The target is the sulfur carrier protein ThiS from Verrucomicrobiota.

Target sequence: MSIQLNGKPHPLTAPITLSALLESLGLGGKPVVAELNGQPVLPRNFPSSQIQPGDSLEIITLAAGG

Starting minibinder sequence: MLKFLENKDFGEPLSPEEREKVINYIRVIATIFLEEGWSLEETEKISNKFFEKKAGKDPRLIRIYRKVNEALMKIVRKIAAMQ

Predicted starting complex, target first:
Amino acid sequence: MSIQLNGKPHPLTAPITLSALLESLGLGGKPVVAELNGQPVLPRNFPSSQIQPGDSLEIITLAAGG
Amino acid sequence: MLKFLENKDFGEPLSPEEREKVINYIRVIATIFLEEGWSLEETEKISNKFFEKKAGKDPRLIRIYRKVNEALMKIVRKIAAMQ
């Protein structure tokens, strides 16, 4: 069971919040722009936005190599 | 302050659906700058990446989102200059 993260499969077996996912990726507290299933998510909504298996998530950071 | 951009014509006629998307994108970038405290440089860089990704290879969307990004950054820079 997985999500699509920036167009690649990413394992996810149970729902988590977007904030928890970002922390697991080392991006907690970092400047990011996120879209969940084509809808932009405001940073204040990261803790309440649920990510489920089958979701499509796009994350844009300032990290090099994009 | 972002209401000016909600009604702007970005050089192309926008459908209601396209306009709603543009407004949402503007709000996300503005929130990063105003509420998350990103620097002007960080905001410009992420805004450029964001709109480039949204436009993809569609020439019409490239033109539209470039103008949207330019208009948004003009406002962001004005706000930064006041501080």

Every structure and effect on binding here is a model's prediction, presumably a reasonable guess, but not a measurement.

## Trial 1: Y25I and I29R

Problem. In the binder's helix 2, Y25 only grazes target E35, and I29 only grazes target V33. Can Y25I with I29R be regarded as beneficial for engagement of the target?

Solution. No, the pair is predicted to be detrimental, and the starting design remains the current lead. The variant cannot be placed reliably on the target. A charged arginine beside a hydrophobic valine may be unfavorable, but losing the tyrosine could also matter.

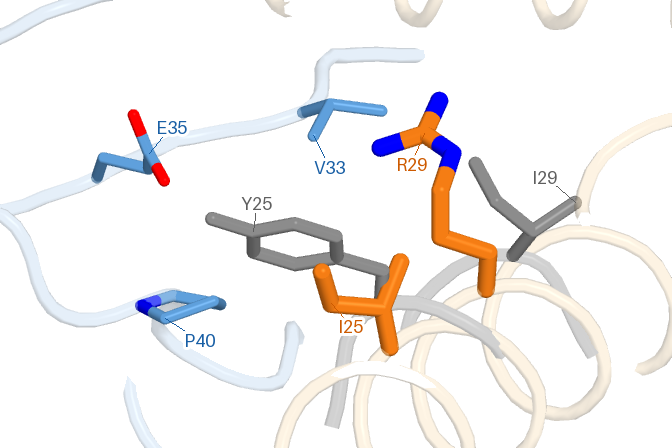
Y25I and I29R, overlaid on the earlier pose near target V33, E35 and P40, with old side chains gray, new ones orange and target residues blue. These views use one predicted model apiece and draw its polar contacts as dashes; a bond that most other predictions lack is treated as absent in the text.

## Trial 2: K45E

Problem. K45, in the binder's helix 3, brushes target L62. Is the K45E variant an improvement over the current lead for binding the target?

Solution. No, it is predicted to be on par, though its pose is uncertain. Reversing the charge probably matters little because the lysine has no charged partner on the target.

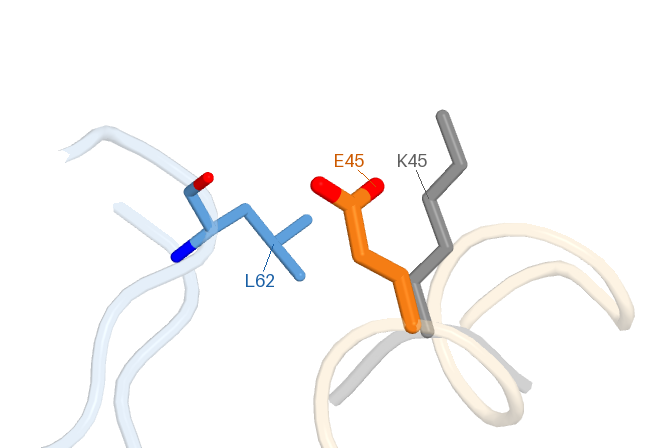
K45E beside target L62.

## Trial 3: T31V and E42Q

Problem. Binder T31, in helix 2, rests against target L42 and P43, while binder E42, in helix 3, meets target L62. Does the variant with T31V and E42Q gain or lose affinity compared with the current lead?

Solution. Neither; predicted affinity is conserved. The valine keeps target L42 but not P43, and the glutamine still meets L62. Both replacements resemble the originals in shape, which may count for more here than a hydroxyl or a charge.

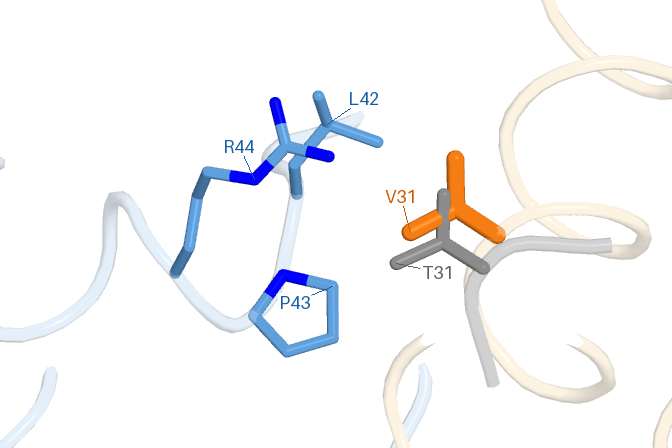
T31V with target L42, P43 and R44.

## Trial 4: F50E

Problem. Binder F50, in helix 3, lies against V33 and I60 on the target's strands. Would you expect F50E to loosen this binder's hold?

Solution. Yes, the modelled hold loosens, and no dependable pose emerges. Glutamate is probably a poor substitute for a ring covering hydrophobic side chains, since burying its charge means giving up favorable interactions with water.

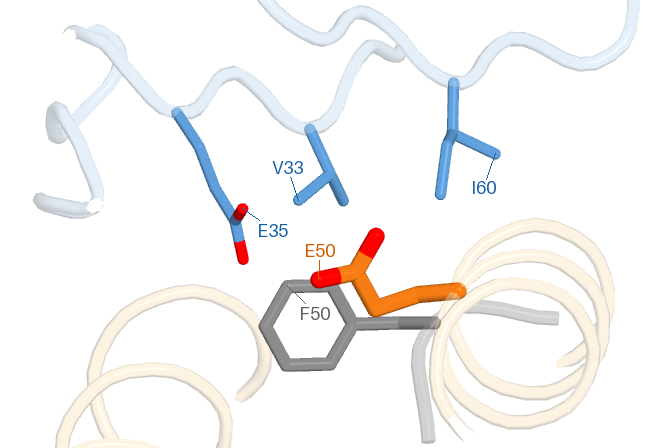
F50E with target V33, E35 and I60.

## Trial 5: K53V

Problem. Binder K53, in helix 3, forms a salt bridge with target E58 and leans on target I60. Which direction does affinity move with K53V?

Solution. Nowhere; computed affinity stays put. The new contacts are uncertain, but valine cannot form a salt bridge, so this one may contribute little, as is common for charge pairs exposed to water.

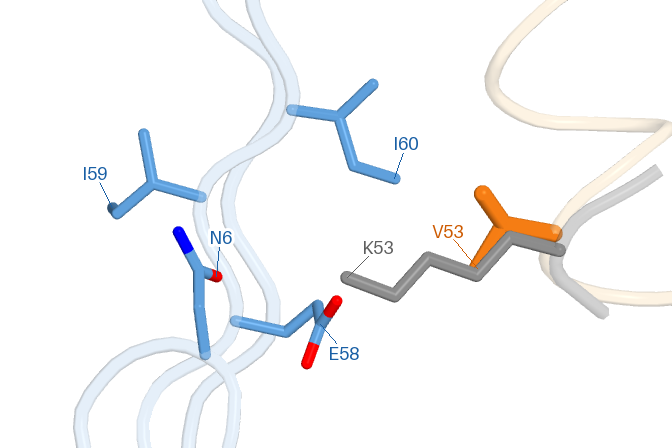
K53V with target N6, E58, I59 and I60.

## Trial 6: W38L and K54Y

Problem. W38, in a binder loop, sits against target P31 and V32. Binder K54, in helix 3, forms a salt bridge with target E35. Can W38L with K54Y be regarded as beneficial for engagement?

Solution. No, the prediction is that they are detrimental, and it offers no trustworthy pose. Leucine has less packing surface than tryptophan, and tyrosine lacks lysine's charge. Either loss, or both, could be responsible.

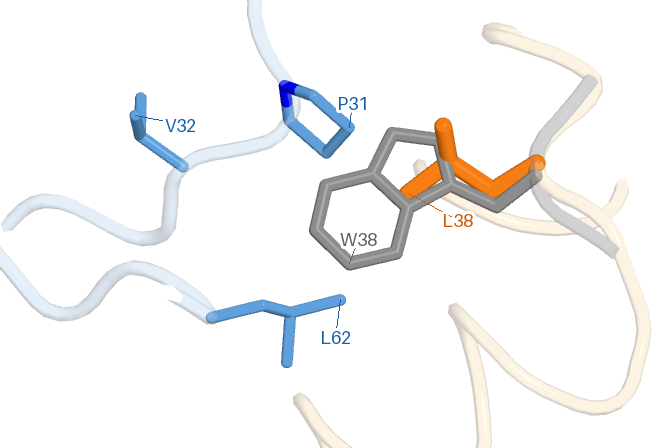
W38L, overlaid on the earlier pose near target P31, V32 and L62.

## Trial 7: W38F

Problem. W38F changes only the binder's loop tryptophan, which contacts target P31 and V32. Is this variant an improvement over the current lead?

Solution. No, its predicted binding is on par. Phenylalanine retains target P31 while letting go of V32, suggesting that a smaller aromatic ring supplies enough packing in this design.

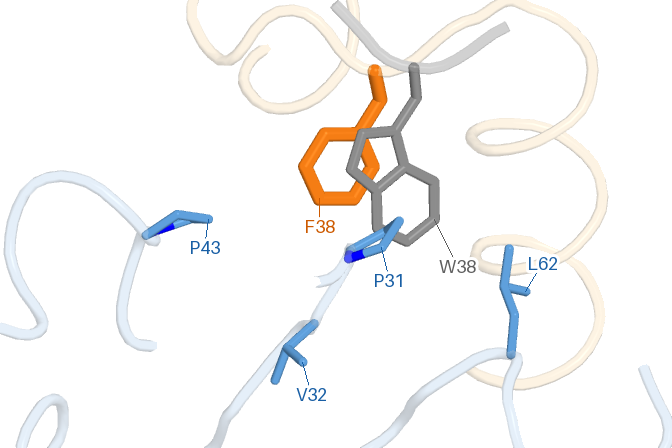
W38F with target P31, V32, P43 and L62.

## Trial 8: E35D and I46Y

Problem. The binder's own E35, in helix 2, forms a salt bridge with target R44. Binder I46, in helix 3, nestles among target V33, I60, T61 and L62. Explain whether the variant with E35D and I46Y gains or loses affinity.

Solution. It loses predicted affinity, and its placement is unresolved. Tyrosine may crowd the space that isoleucine fills, and the shorter aspartate may struggle to reach the arginine. The trial does not separate these effects.

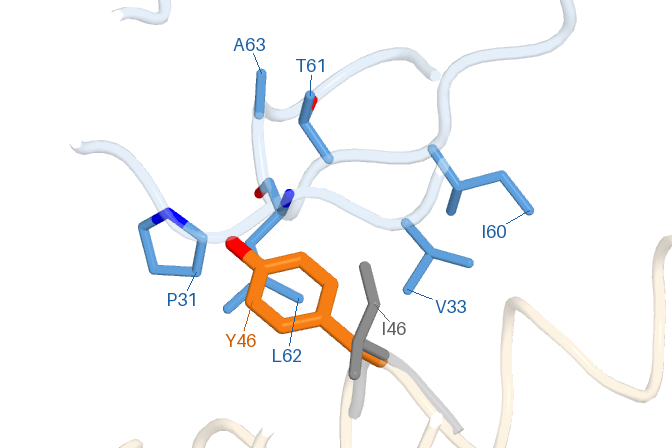
I46Y, overlaid on the earlier pose among target P31, V33, I60, T61 and L62.

## Trial 9: Y25F

Problem. Binder Y25, in helix 2, makes marginal contact with target E35. Would you expect Y25F to loosen the hold?

Solution. No, the computed hold is essentially unchanged, although the pose is in doubt. Only the hydroxyl is removed, so that group seems to add little in the current lead.

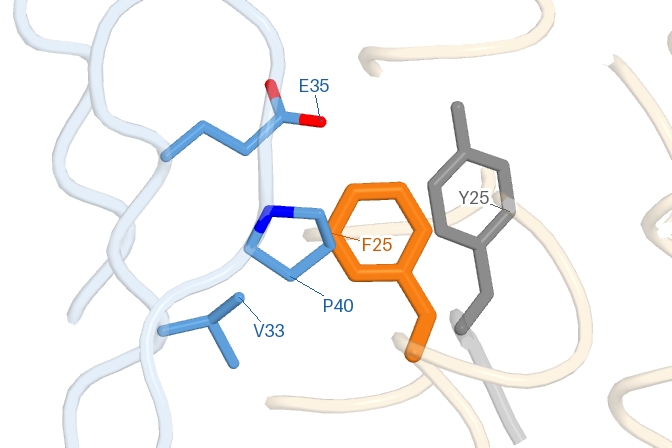
Y25F with target V33, E35 and P40.

## Trial 10: E42A and K45L

Problem. In the binder's helix 3, E42 rests on target L62 and K45 just reaches it. Which direction does affinity move with E42A and K45L?

Solution. Predicted affinity stays about where it is, with no reliable picture of the contacts. Neither charge appears essential, though the leucine could be making up for packing lost with alanine.

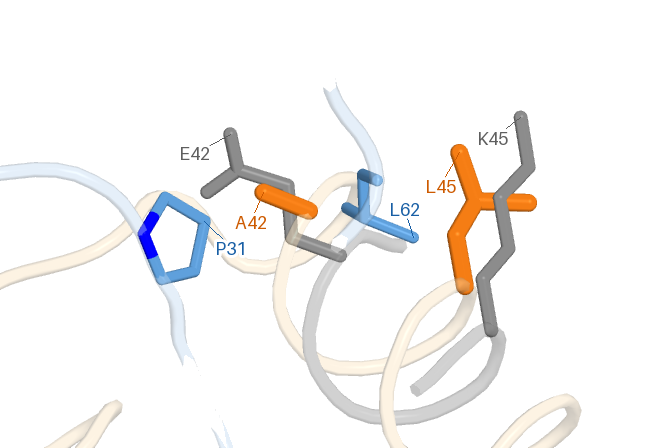
E42A and K45L with target P31 and L62.

## Trial 11: A71G

Problem. Binder A71, in helix 4, has no consistent contact with the target. Can A71G be regarded as beneficial for engagement?

Solution. No, it is predicted to be inconsequential. Glycine also stays off the target. Elsewhere, binder K45 settles against target L62 and binder I32 leaves target V33. Glycine tends to destabilize helices, but any such cost is not apparent here.

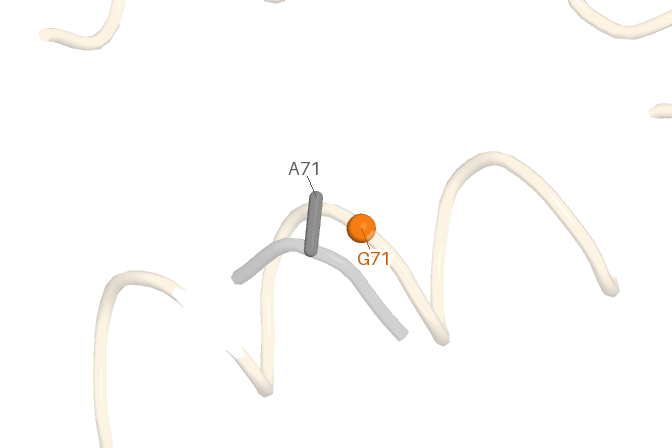
A71G, with no target residue near enough to show.

## Trial 12: E35D and K54T

Problem. Salt bridges join binder E35 in helix 2 to target R44, and binder K54 in helix 3 to target E35. Is the variant with E35D and K54T an improvement over the current lead?

Solution. No, it is a predicted step backward, without a well-defined pose. Shortening one charged side chain and neutralizing the other may compromise both bridges. Trials 6 and 8 fit this reading, but they also combine edits, so neither position can be singled out.

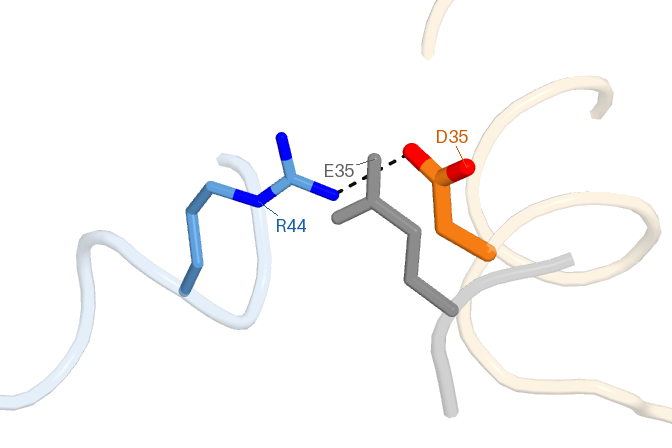
E35D beside target R44.

## Trial 13: F33Y and K45E

Problem. Binder F33, in helix 2, makes no persistent target contact, and binder K45, in helix 3, skims target L62. Does the variant with F33Y and K45E gain or lose affinity?

Solution. Neither; modelled affinity is conserved, and the starting design is still the current lead. The tyrosine finds no target partner, the glutamate lies against target L62, and binder K49 loses its packing with target I60. Position 45 again seems indifferent to charge.

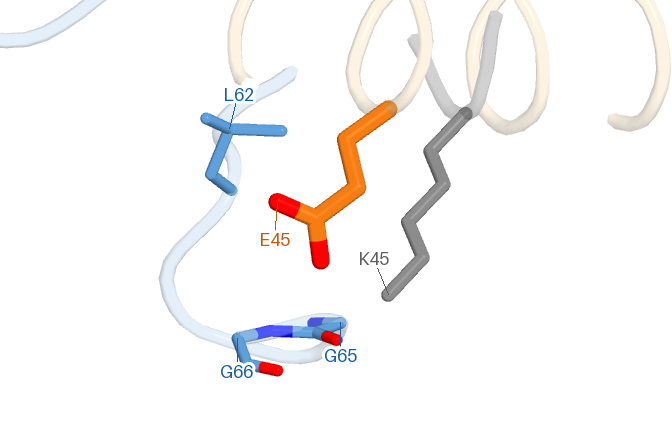
K45E with target L62, G65 and G66.

## Trial 14: I29F

Problem. Binder I29, in helix 2, scarcely reaches target V33. Would you expect I29F to loosen the hold?

Solution. No, it greatly tightens the predicted hold, and I29F is carried forward in the current lead. Phenylalanine packs against target V33, probably filling hydrophobic space that isoleucine leaves open.

Other contacts shift too. Binder Y25 gains a hydrogen bond to target E35, binder W38 reaches target V33, and binder I32 trades target V33 for P43. Binder K53 comes away from target I60. Some of the benefit may come from this rearrangement.

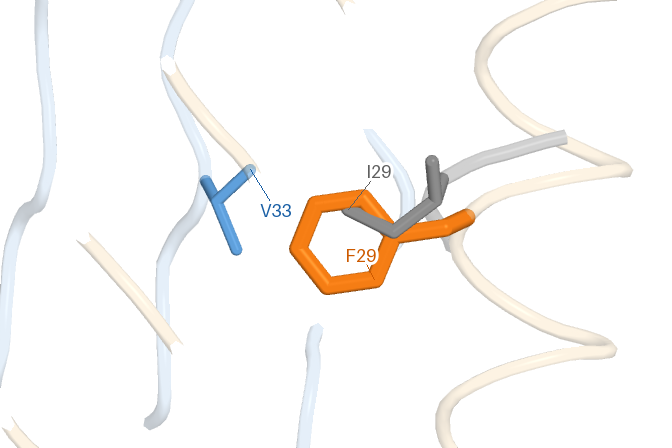
I29F beside target V33.

## Trial 15: T43F and R60K

Problem. Neither binder T43, in helix 3, nor binder R60, in helix 4, contacts the target consistently. Which direction does affinity move with T43F and R60K?

Solution. Predicted affinity moves sharply upward, and both edits join I29F in the current lead. Neither new residue makes steady target contact, although binder V28 now meets target L42. The contacts do not readily explain so large a gain. The phenylalanine might brace the binder's helices, but neither edit is tested alone.

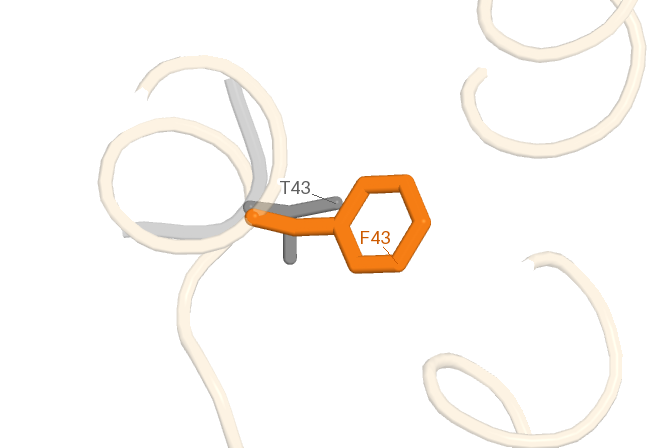
T43F, with no target residue near enough to show.

## Trial 16: I32M and F50L

Problem. Binder I32, in helix 2, now rests on target P43, and binder F50, in helix 3, covers target V33, E35 and I60. Can I32M with F50L be regarded as beneficial for engagement?

Solution. No, the pair is predicted to be severely detrimental, leaving no credible pose. Leucine, like the glutamate in trial 4, lacks the broad ring, so hydrophobicity alone may be insufficient at position 50. The more flexible methionine could also contribute.

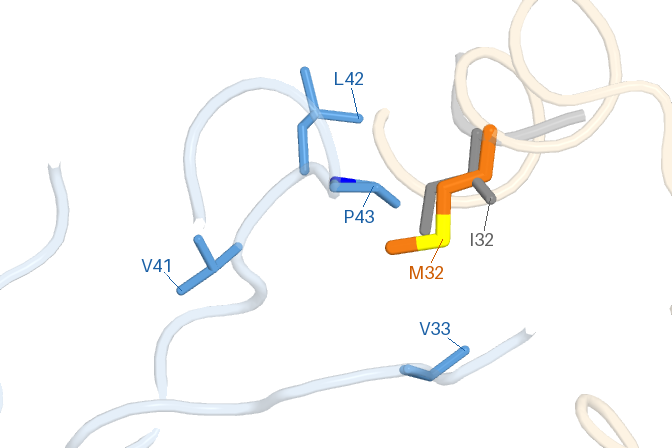
I32M with target V33, V41, L42 and P43.

## Trial 17: Y25R and W38F

Problem. Binder Y25, in helix 2, hydrogen-bonds to target E35 and lies against both it and target P40. The binder's loop residue W38 spans target P31, V32 and V33. Is the variant with Y25R and W38F an improvement over the current lead?

Solution. No, it is a large step backward in predicted binding. Arginine forms a salt bridge with target E35 but lacks the tyrosine's packing, and phenylalanine keeps only target P31. Binder I46 shifts from target P31 to V32 and I60. Packing also lapses between binder E35 and target R44, and between binder K45 and target L62.

The new salt bridge apparently cannot repay the lost packing. The neutral result in trial 7 casts suspicion on Y25R, but the tryptophan now reaches target V33 and may have become harder to replace.

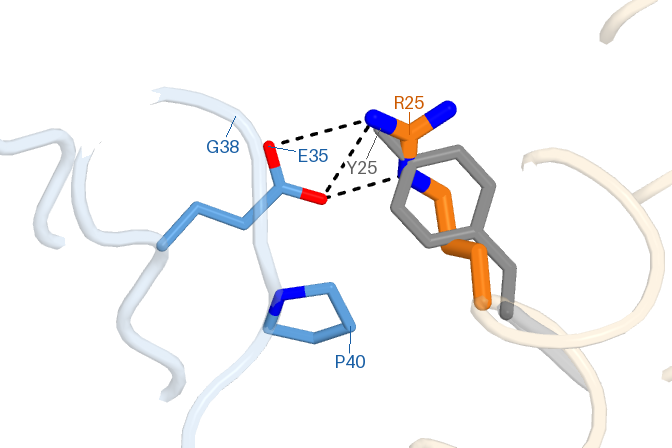
Y25R with target E35, G38 and P40.

## Trial 18: E35Y

Problem. Binder E35, in helix 2, lies alongside target R44 and forms a salt bridge with it. Explain whether the E35Y variant gains or loses affinity.

Solution. It loses predicted affinity, so the current lead stands. Tyrosine makes no lasting contact with the target. Because this edit comes alone, it suggests that the glutamate's pairing with the positively charged arginine matters, in keeping with both trials containing E35D.

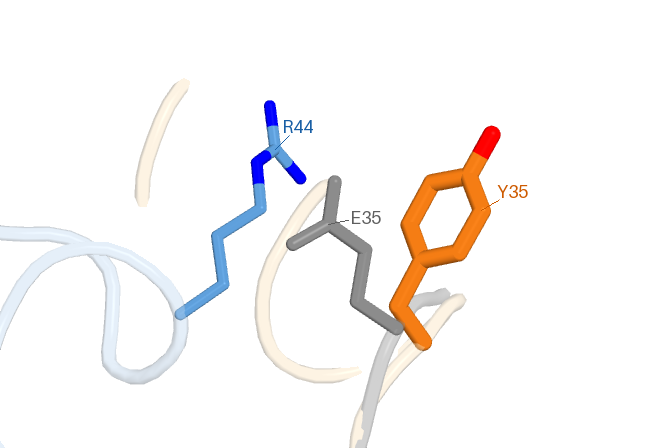
E35Y beside target R44.

## What the predictions favor

The best design carries I29F, T43F and R60K. It has a confidently modelled interface and is predicted to bind far better than the starting design.

Final sequence: MLKFLENKDFGEPLSPEEREKVINYIRVFATIFLEEGWSLEEFEKISNKFFEKKAGKDPKLIRIYRKVNEALMKIVRKIAAMQ

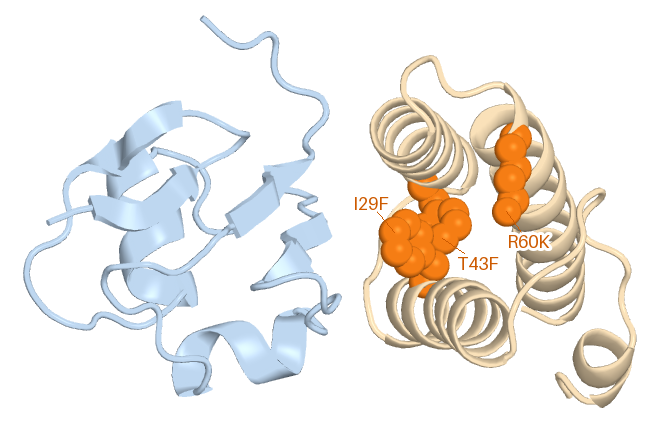
The final complex, with the target pale blue, the binder pale orange and side chains that differ from the start as orange spheres.

The predictions favor broad hydrophobic cover for target V33 and its surroundings, supplied by binder F29, W38, I46 and F50. Single edits support phenylalanine at both 29 and 50. Paired edits suggest keeping isoleucine at 32 and 46, tyrosine at 25 and tryptophan at 38, although the starting design tolerates phenylalanine at either of the last two. Binder F43 and K60 are favored together despite having no steady target contact.

Among the charged contacts, the predictions favor glutamate at binder position 35, facing target R44, and less certainly lysine at 54, facing target E35. Binder positions 31, 42, 45 and 53 accept the replacements tried in the starting design.

The changes to avoid are those that put charge against the hydrophobic patch or remove the acidic partner of target R44. More tentatively, the predictions also disfavor a bulky ring at binder position 46 and trading aromatic packing for an extra salt bridge.